# Substitutions in an antibody Fv against a DUF1653 domain-containing protein

The target was a DUF1653 domain-containing protein from the Terrabacteria group.

Target sequence (residues cited without a prefix): MKNYKKQKVIFMKVKFIGETDPVYMINGKVYDVISIEKTWYRIVDEEGEDYLYPPELFEVVDEGG

Starting Fv (heavy chain H: and light chain L:, each numbered sequentially): VH: QVQLVQSGAEVKKPGASVKVSCKASGYTFTDSSINWVRQAPGQGLEWMGWITPINGNTNYAQKVQGRVTMTADTSTSTAYMDLRSLRSDDTAVYYCAREDIWTSSGGFDVWGQGTTVTVSS VL: DIVMTQTPLSLSVTPGQPASISCKSSQSLLARLSNNYLYWYLQKPGQPPQLLIYKVSNRASGVPDRFSGSGSGTDFTLKISRVEAEDVGIYYCMQDLQLYSTFGQGTKVEIK

This is the structural model for those sequences.
Amino acid sequence: MKNYKKQKVIFMKVKFIGETDPVYMINGKVYDVISIEKTWYRIVDEEGEDYLYPPELFEVVDEGG
Amino acid sequence: QVQLVQSGAEVKKPGASVKVSCKASGYTFTDSSINWVRQAPGQGLEWMGWITPINGNTNYAQKVQGRVTMTADTSTSTAYMDLRSLRSDDTAVYYCAREDIWTSSGGFDVWGQGTTVTVSS
Amino acid sequence: DIVMTQTPLSLSVTPGQPASISCKSSQSLLARLSNNYLYWYLQKPGQPPQLLIYKVSNRASGVPDRFSGSGSGTDFTLKISRVEAEDVGIYYCMQDLQLYSTFGQGTKVEIK
Repeated sequence: MKNYKKQKVIFMKVKFIGETDPVYMINGKVYDVISIEKTWYRIVDEEGEDYLYPPELFEVVDEGG
Repeated sequence: QVQLVQSGAEVKKPGASVKVSCKASGYTFTDSSINWVRQAPGQGLEWMGWITPINGNTNYAQKVQGRVTMTADTSTSTAYMDLRSLRSDDTAVYYCAREDIWTSSGGFDVWGQGTTVTVSS
Repeated sequence: DIVMTQTPLSLSVTPGQPASISCKSSQSLLARLSNNYLYWYLQKPGQPPQLLIYKVSNRASGVPDRFSGSGSGTDFTLKISRVEAEDVGIYYCMQDLQLYSTFGQGTKVEIK
């Protein structure tokens, strides 16, 4: 039963620095990167689904910071 | 400095396999993906696929899907490309190329010197 | 797969004259919320390819300003304002959208 739900494995946290699109991403909001594929970040966005986003849209955020 | 050093030339018969190595130095290996690109004699560049060493994810060009395996050994900072069931049209120079996962530029900014693989009877 | 089509496939240029290379993609290269993922490489004789232009118009480190890139969506252009002897080689465009990369066929540039 627990294997039916998507397990969130967080590789890092990133802050979106692009222009806000309320459907997808909000400027200044921190998101979880669940996978890095080639060079792109797989992120669960405001839509609630995971998509690949180019890394240029983000700043890497230290966990302790 | 940052470099990718590949294994030496190989001569193979049809049906055999070849495994080309690509050793990274001068940077943190897990800060990049490694792309593999080949070039047949007198022909253009053909992208074959990538591996992202930080998590081991791979993806392959459709033309070589099923015949290629790309791996990475983070303890030795070395990527490998294993091409099986070789045919004469696999004769090419095989390159590995780095794509940094942290910079905004993208692109294949560092290339290995190339490995010539010759497949002939 | 995204197909990349270069024209011309060969150029013979008088030194000091301009050159222009077209690259067209079968699909838009514009990434969501971002930019076009189109790249140019130069392969000089006997050498591995080297990155020339990233994301349409940005010159890689050490690339002279006589090289410029432009375009968007599906149509892209590399221009050399004054071709020099060191510019000979084969030029490739590449799309790098998400998980797959594809090269154009290459454009051989020679000096007359």

Every structure and every effect on binding described here was predicted by computer, and none was measured.

## Mutant 1: H:S105->G/L:A60->F

Predicted affinity fell sharply with H:S105->G/L:A60->F. Neither H:S105 in CDR-H3 nor L:A60 in CDR-L2 had made a lasting contact with the target, and the mutant could not be placed reliably, so the contacts did not explain the loss. The starting design remained the parent sequence.

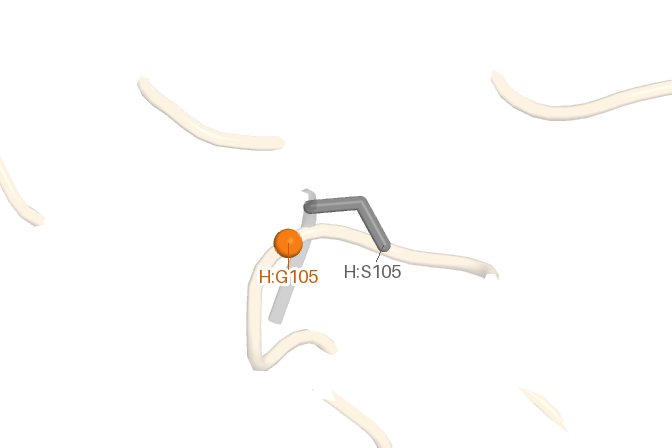
H:S105->G overlaid on the parent pose, with the old side chain gray and the new one orange; target residues, blue in the close-ups, were too distant to draw here. Dashes in these pictures mark polar contacts in a single prediction; the discussion ignores those that don't recur across predictions.

## Mutant 2: H:I101->T/L:A31->R/L:R32->V

The substitutions H:I101->T/L:A31->R/L:R32->V gave a predicted loss. In the parent sequence, H:I101 rested against I36 and T39, L:A31 against W40, and L:R32 against Y24 and Y53. The mutant's binding position was uncertain. Valine may have been too short to reach the tyrosines, or the new arginine too large for the space beside W40.

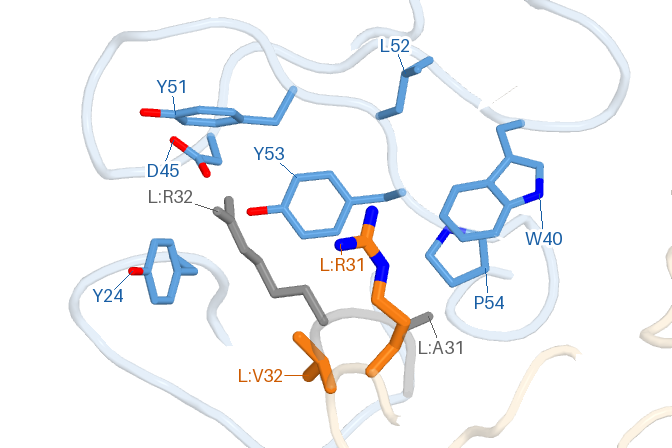
L:R32->V and L:A31->R overlaid on the parent pose, near target Y24, W40, Y51 and Y53.

## Mutant 3: H:W102->L/H:F108->D/L:K55->N

Combining H:W102->L/H:F108->D/L:K55->N was expected to hurt. H:W102 had covered the hydrophobic M12, I36 and V60, L:K55 had formed a salt bridge with E56, and H:F108 had only grazed K38. No dependable complex emerged. A smaller hydrophobic side chain, a missing charge pair and an acid in place of an aromatic ring were all plausible costs.

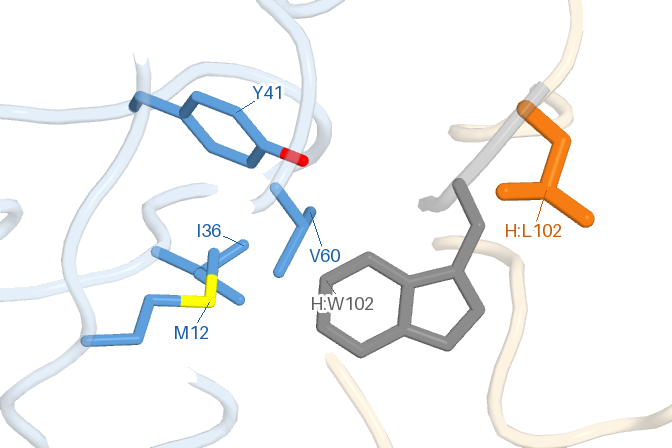
H:W102->L beside target M12, I36, Y41 and V60.

## Mutant 4: H:S33->K/L:L33->I

A large predicted loss followed H:S33->K/L:L33->I. H:S33 had lain against K38, and L:L33 against F16, D21 and M25. The mutant had no trustworthy pose to inspect, but a lysine next to K38 could have been repelled. Isoleucine, which branches closer to the backbone than leucine, might also have fitted its patch less well.

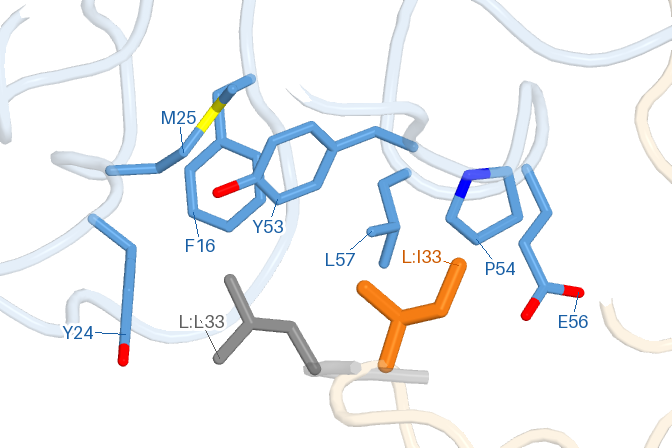
L:L33->I overlaid on the parent pose, among target residues including F16, Y24, M25 and Y53.

## Mutant 5: L:A31->H/L:D96->N/L:Q98->F

Predicted affinity rose sharply with L:A31->H/L:D96->N/L:Q98->F. In CDR-L1, alanine had touched only W40, whereas L:H31 also reached Y51, Y53 and P54 and hydrogen-bonded to the backbone of L52. Its neighbour L:R32 gained a hydrogen bond to Y53. In CDR-L3, L:F98 kept glutamine's packing against W40 and L52, added Y51, and hydrogen-bonded to W40 through its own backbone. L:N96 replaced aspartate's salt bridge to K38 with a hydrogen bond.

The new rings probably suited this aromatic surface by offering broad faces to pack against, although no single substitution could be credited. This mutant became the parent sequence.

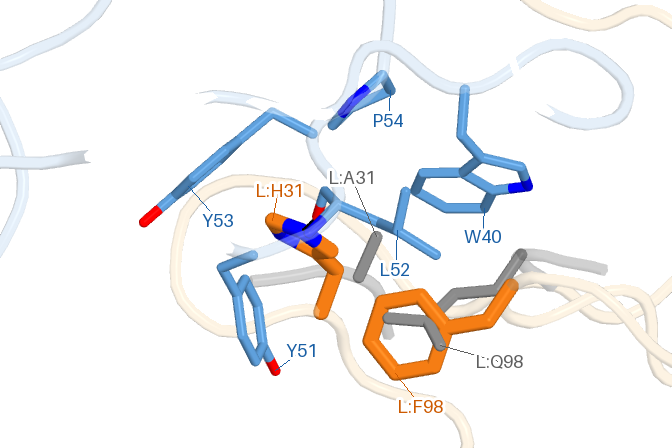
L:Q98->F and L:A31->H with target W40, Y51, L52, Y53 and P54.

## Mutant 6: H:I101->P/L:Y37->P

The prolines of H:I101->P/L:Y37->P were expected to hurt badly. H:P101 kept T39 but exchanged I36 for P55, and L:P37 lost the tyrosine's packing against W40 and P54. Nearby, H:W102 left M12 and I36 for P55, and H:S104 lost E56. Proline restricts the backbone and removes its amide hydrogen, so it may have distorted the binding loops more than new H:E99 contacts with K38 and T39 could offset.

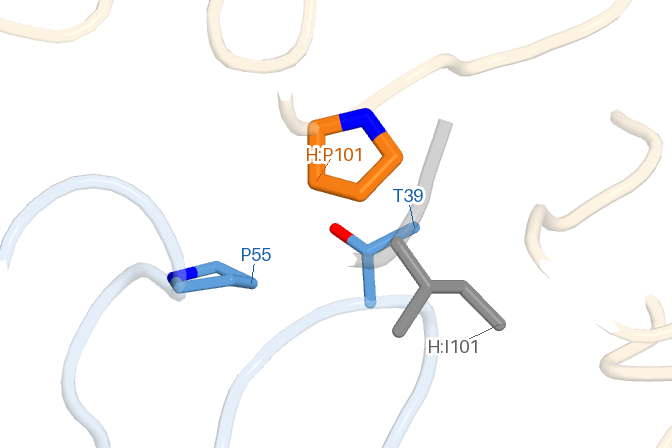
H:I101->P near target T39 and P55, with the parent binder overlaid on the mutant's pose.

## Mutant 7: H:S33->A/L:N35->G

The pair H:S33->A/L:N35->G brought a predicted gain. H:A33 in CDR-H1 lay against K38 as serine had, while L:G35 in CDR-L1 gave up a hydrogen bond to E56. H:T52 traded its hydrogen bond to the K38 backbone for packing against that residue, H:E99 also closed in on K38, and H:W102 met E56. Contacts from H:W50 to E37 and from H:I54 to F11 disappeared.

Lysine has a long nonpolar stem, and a snugger fit around it may have outweighed the losses, though the glycine could also have contributed. Both substitutions were carried into the new parent sequence.

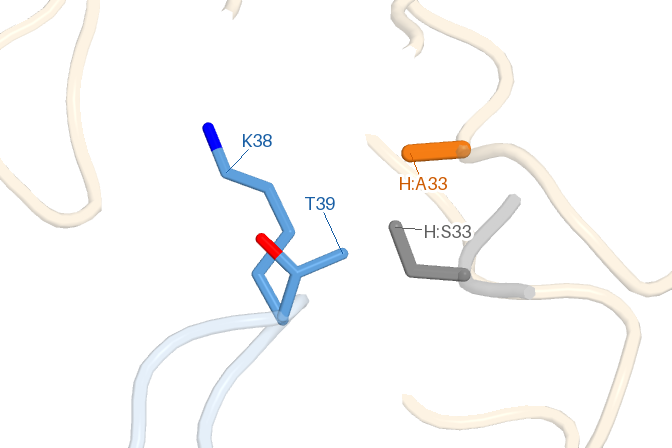
H:S33->A beside target K38 and T39.

## Mutant 8: H:A33->S/L:S34->A/L:L97->Y

With H:A33->S/L:S34->A/L:L97->Y, predicted affinity dropped steeply. The restored H:S33 only brushed K38 and T39. L:A34 added L57 to the existing P54 contact, and L:Y97 hydrogen-bonded to Y51, where leucine had merely skimmed W40. However, H:E99 lost its packing against K38, L:N96 its hydrogen bond to K38, and L:F98 its backbone bond to W40. The hold on K38 and W40 seemed to matter more than the added contacts.

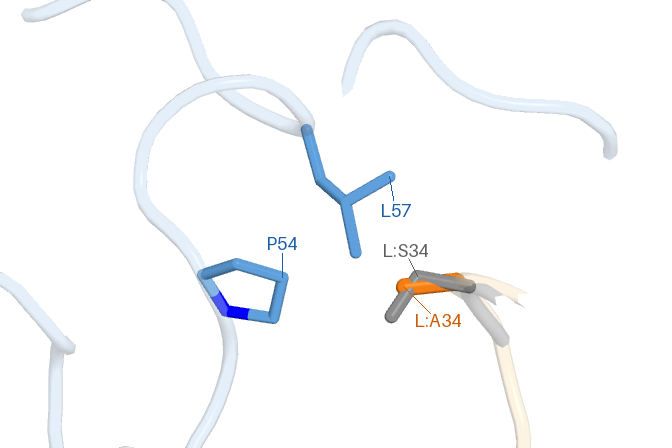
L:S34->A beside target P54 and L57.

## Mutant 9: H:T52->N/L:L33->F/L:F98->Y

Introducing H:T52->N/L:L33->F/L:F98->Y produced a large predicted loss. H:T52 had flanked K38, L:L33 had nestled among F16, D21, Y24, M25 and Y53, and L:F98 had covered W40, Y51 and L52. The mutant's placement was unresolved. Phenylalanine may have overfilled the leucine's site, while the other substitutions added polarity at packing positions.

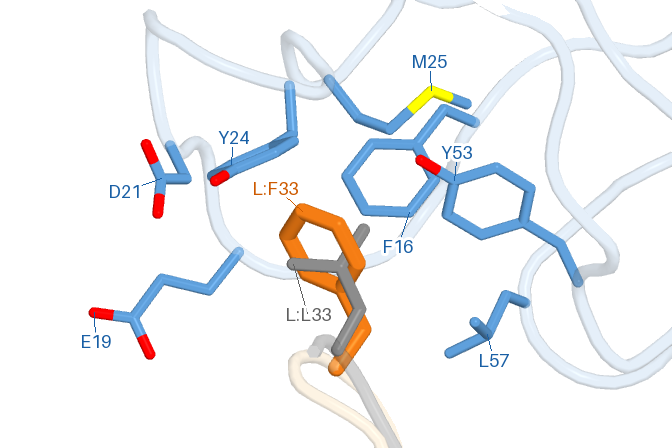
L:L33->F among target residues including F16, D21, Y24, M25 and Y53.

## Mutant 10: H:A33->Y/L:R32->Y/L:F98->W

The aromatic set H:A33->Y/L:R32->Y/L:F98->W was expected to hurt greatly. L:R32 had lain along Y24, Y51 and Y53 while forming salt bridges with D45 and E47, which a neutral tyrosine cannot do. Larger rings might also have crowded K38 at H:33 and W40 at L:98. Without a reliable model of the complex, these explanations stayed tentative.

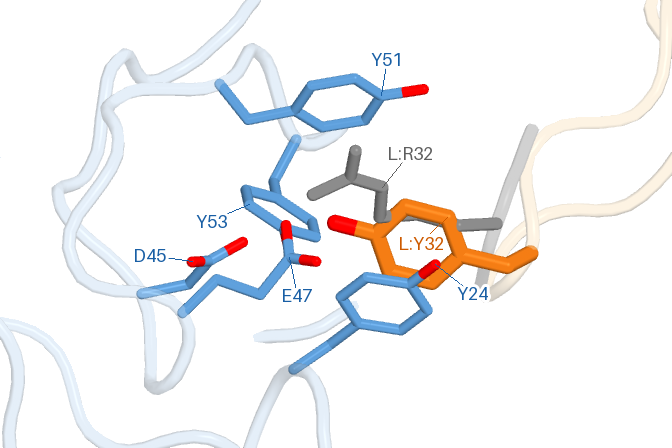
L:R32->Y overlaid on the parent pose, with target Y24, D45, E47, Y51 and Y53.

## Mutant 11: L:F98->Y/L:L99->N

Predicted affinity fell a long way with L:F98->Y/L:L99->N. L:Y98 still covered W40, Y51 and L52 and gained a hydrogen bond to Y51, but it lacked phenylalanine's backbone bonds to K38 and W40. L:N99 no longer held E37 and L52 as leucine had. This stretch of CDR-L3 appeared to need nonpolar packing and a well-placed backbone more than extra polar groups.

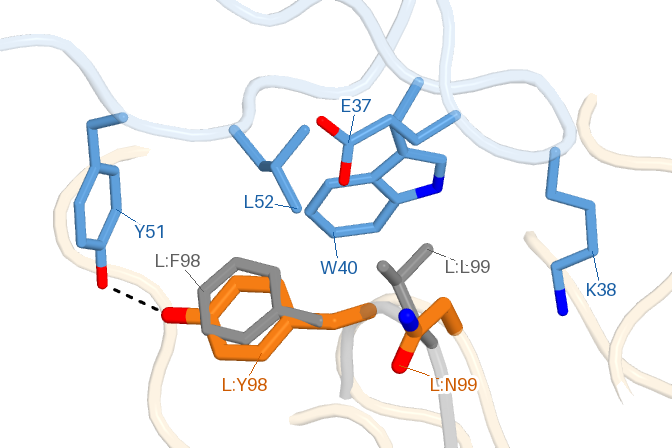
L:F98->Y and L:L99->N with target E37, K38, W40, Y51 and L52.

## Mutant 12: H:W102->Y/L:F98->G

For H:W102->Y/L:F98->G, the predicted loss was large. H:Y102 lost the tryptophan's contact with E56. L:G98, having no side chain, made only glancing contact with K38 and W40 in place of phenylalanine's packing and backbone bonds. Gains elsewhere, including a salt bridge from L:K55 to E56, apparently could not make up the difference.

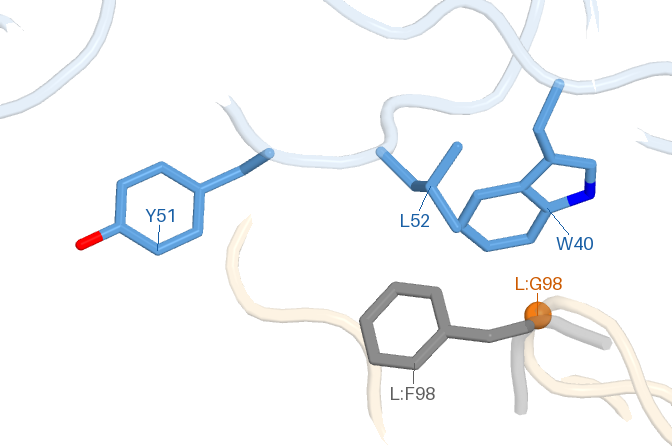
L:F98->G beside target W40, Y51 and L52.

## Mutant 13: H:E99->L/L:Y37->N/L:L99->V

The combination H:E99->L/L:Y37->N/L:L99->V lowered predicted affinity severely. H:E99 had formed a salt bridge with K38, L:Y37 had leaned on W40, and L:L99 had touched E37 and L52. No convincing pose was found. With L:96 already neutral, removing the glutamate may have left K38 without a countercharge, and the shorter light-chain side chains probably offered less packing.

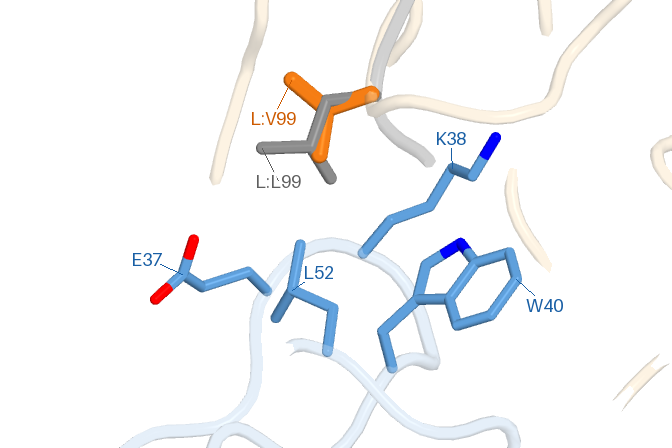
L:L99->V overlaid on the parent pose, near target E37, K38, W40 and L52.

## Mutant 14: H:A33->I/L:S34->D

Making H:A33->I/L:S34->D was expected to hurt. H:I33 reached T39 as well as K38, and L:D34 reached L57 as well as P54, but the aspartate brought its negative charge close to E56. H:E99 stopped packing against K38, and L:F98 lost its backbone bonds to K38 and W40. Charge repulsion, crowding around K38, or both could have been responsible.

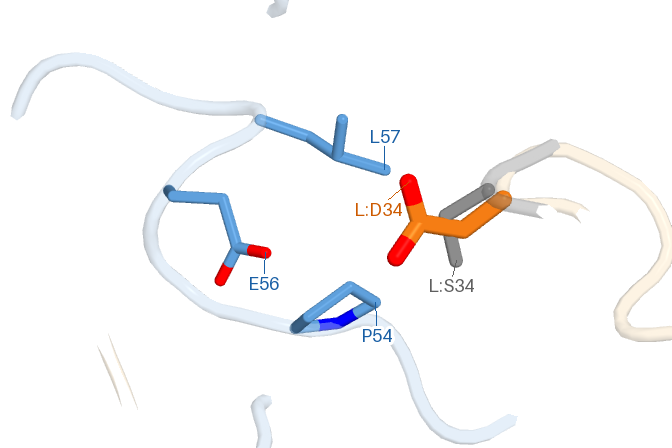
L:S34->D beside target P54, E56 and L57.

## Mutant 15: H:S105->G/L:F98->Q

A predicted loss came with H:S105->G/L:F98->Q. Position H:105 had no stable target contact before or after. The restored L:Q98 touched W40 and L52 and hydrogen-bonded to Y51, but lacked the packing against Y51 and the backbone bonds to K38 and W40. That pointed to the missing phenylalanine, although an indirect effect of the glycine could not be excluded.

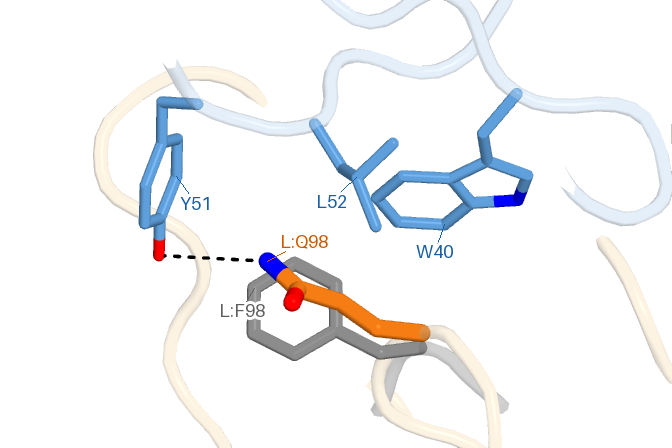
L:F98->Q with target W40, Y51 and L52.

## Mutant 16: L:S34->A/L:F98->Q

Predicted affinity fell steeply with L:S34->A/L:F98->Q. L:A34 again added L57, while L:Q98 kept only the packing against W40 and L52. L:H31 lost Y51, L:R32 lost its salt bridge to E47, and H:W102 left E56. The heavy chain gained contacts with E37 and K38, but these seemed a poor exchange for the light chain's fit around Y51.

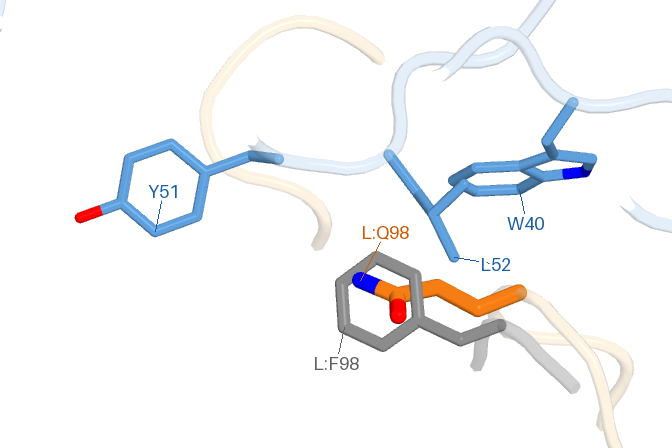
L:F98->Q in this mutant, beside target W40, Y51 and L52.

## Mutant 17: H:S104->G/L:F98->M

The substitutions H:S104->G/L:F98->M reduced predicted affinity. H:G104 just brushed E56, where serine had made no lasting contact. L:M98 reached W40, Y51 and L52 as phenylalanine had, but without the backbone bonds. H:W102 also lost E56, and L:H31 lost P54. A flexible hydrophobic chain may have filled the site without positioning the loop as well as a rigid ring.

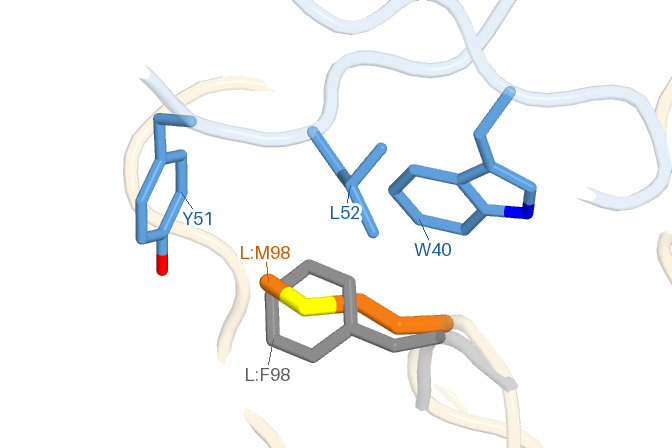
L:F98->M with target W40, Y51 and L52.

## Mutant 18: H:S105->G/L:L97->V/L:F98->Q

Together, H:S105->G/L:L97->V/L:F98->Q gave a large predicted loss. H:G105 stayed off the target and L:V97, like leucine, only skimmed W40, but L:Q98 retained just a faint contact with Y51. Mutant 15 differed only in keeping L:L97 and fared less badly, so valine appeared to add a cost in this background, perhaps by shifting CDR-L3.

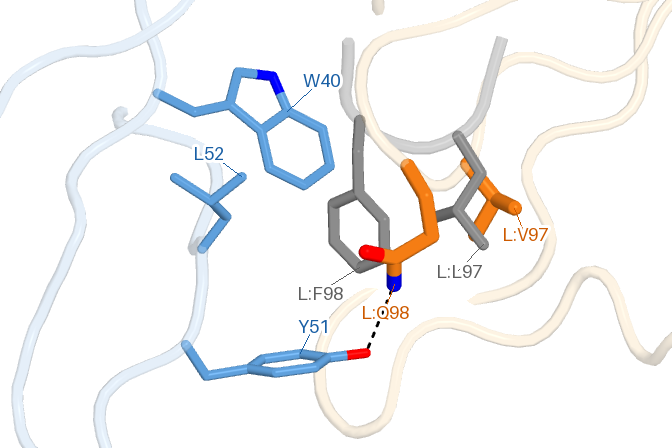
L:F98->Q and L:L97->V with target W40, Y51 and L52.

## The final design

Mutant 7 was the best overall, with predicted affinity far above that of the starting Fv. It carried H:S33->A/L:A31->H/L:N35->G/L:D96->N/L:Q98->F.

Final sequence: VH: QVQLVQSGAEVKKPGASVKVSCKASGYTFTDSAINWVRQAPGQGLEWMGWITPINGNTNYAQKVQGRVTMTADTSTSTAYMDLRSLRSDDTAVYYCAREDIWTSSGGFDVWGQGTTVTVSS VL: DIVMTQTPLSLSVTPGQPASISCKSSQSLLHRLSGNYLYWYLQKPGQPPQLLIYKVSNRASGVPDRFSGSGSGTDFTLKISRVEAEDVGIYYCMQNLFLYSTFGQGTKVEIK

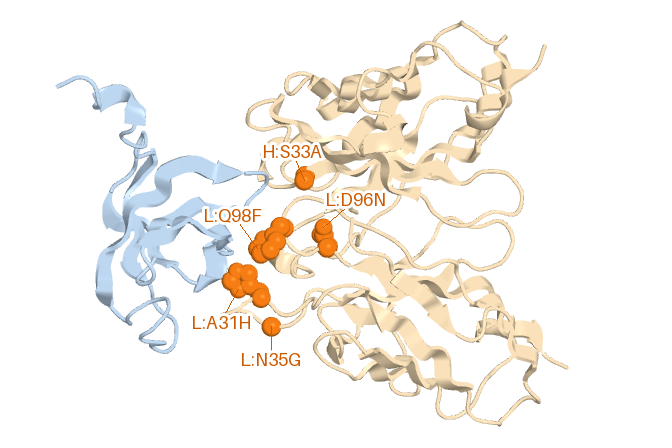
The whole final complex, with the target pale blue, the binder pale orange, and side chains that differ from the start as orange spheres.

## What the target wanted from a binder

The predictions favored rings against the target surface formed by W40 and Y51 to P54. Histidine at L:31 and phenylalanine at L:98 both combined packing with hydrogen bonds involving backbone atoms, supported by L:Y37 on W40 and L:L99 on E37 and L52. Every mutant that replaced L:F98, whether with tyrosine, tryptophan, methionine, glutamine or glycine, lost predicted affinity, although each also carried other substitutions. Alongside, the favored design kept arginine at L:32 to pair with D45 and E47, and leucine at L:33 to fit among F16, Y24 and M25.

Around K38, the predictions favored a small alanine at H:33, packing from H:W50 and H:T52, an acid at H:99, and a hydrogen-bond partner at L:96. H:I101 and H:W102 completed the interface against P55 and E56.

The combinations that the predictions disfavored included those with a bulky or positive residue at H:33, an acid at L:34 beside E56, prolines at H:101 and L:37, or a shorter or polar residue at L:99. New contacts elsewhere did not rescue mutants whose modelled hold on K38 and W40 had loosened.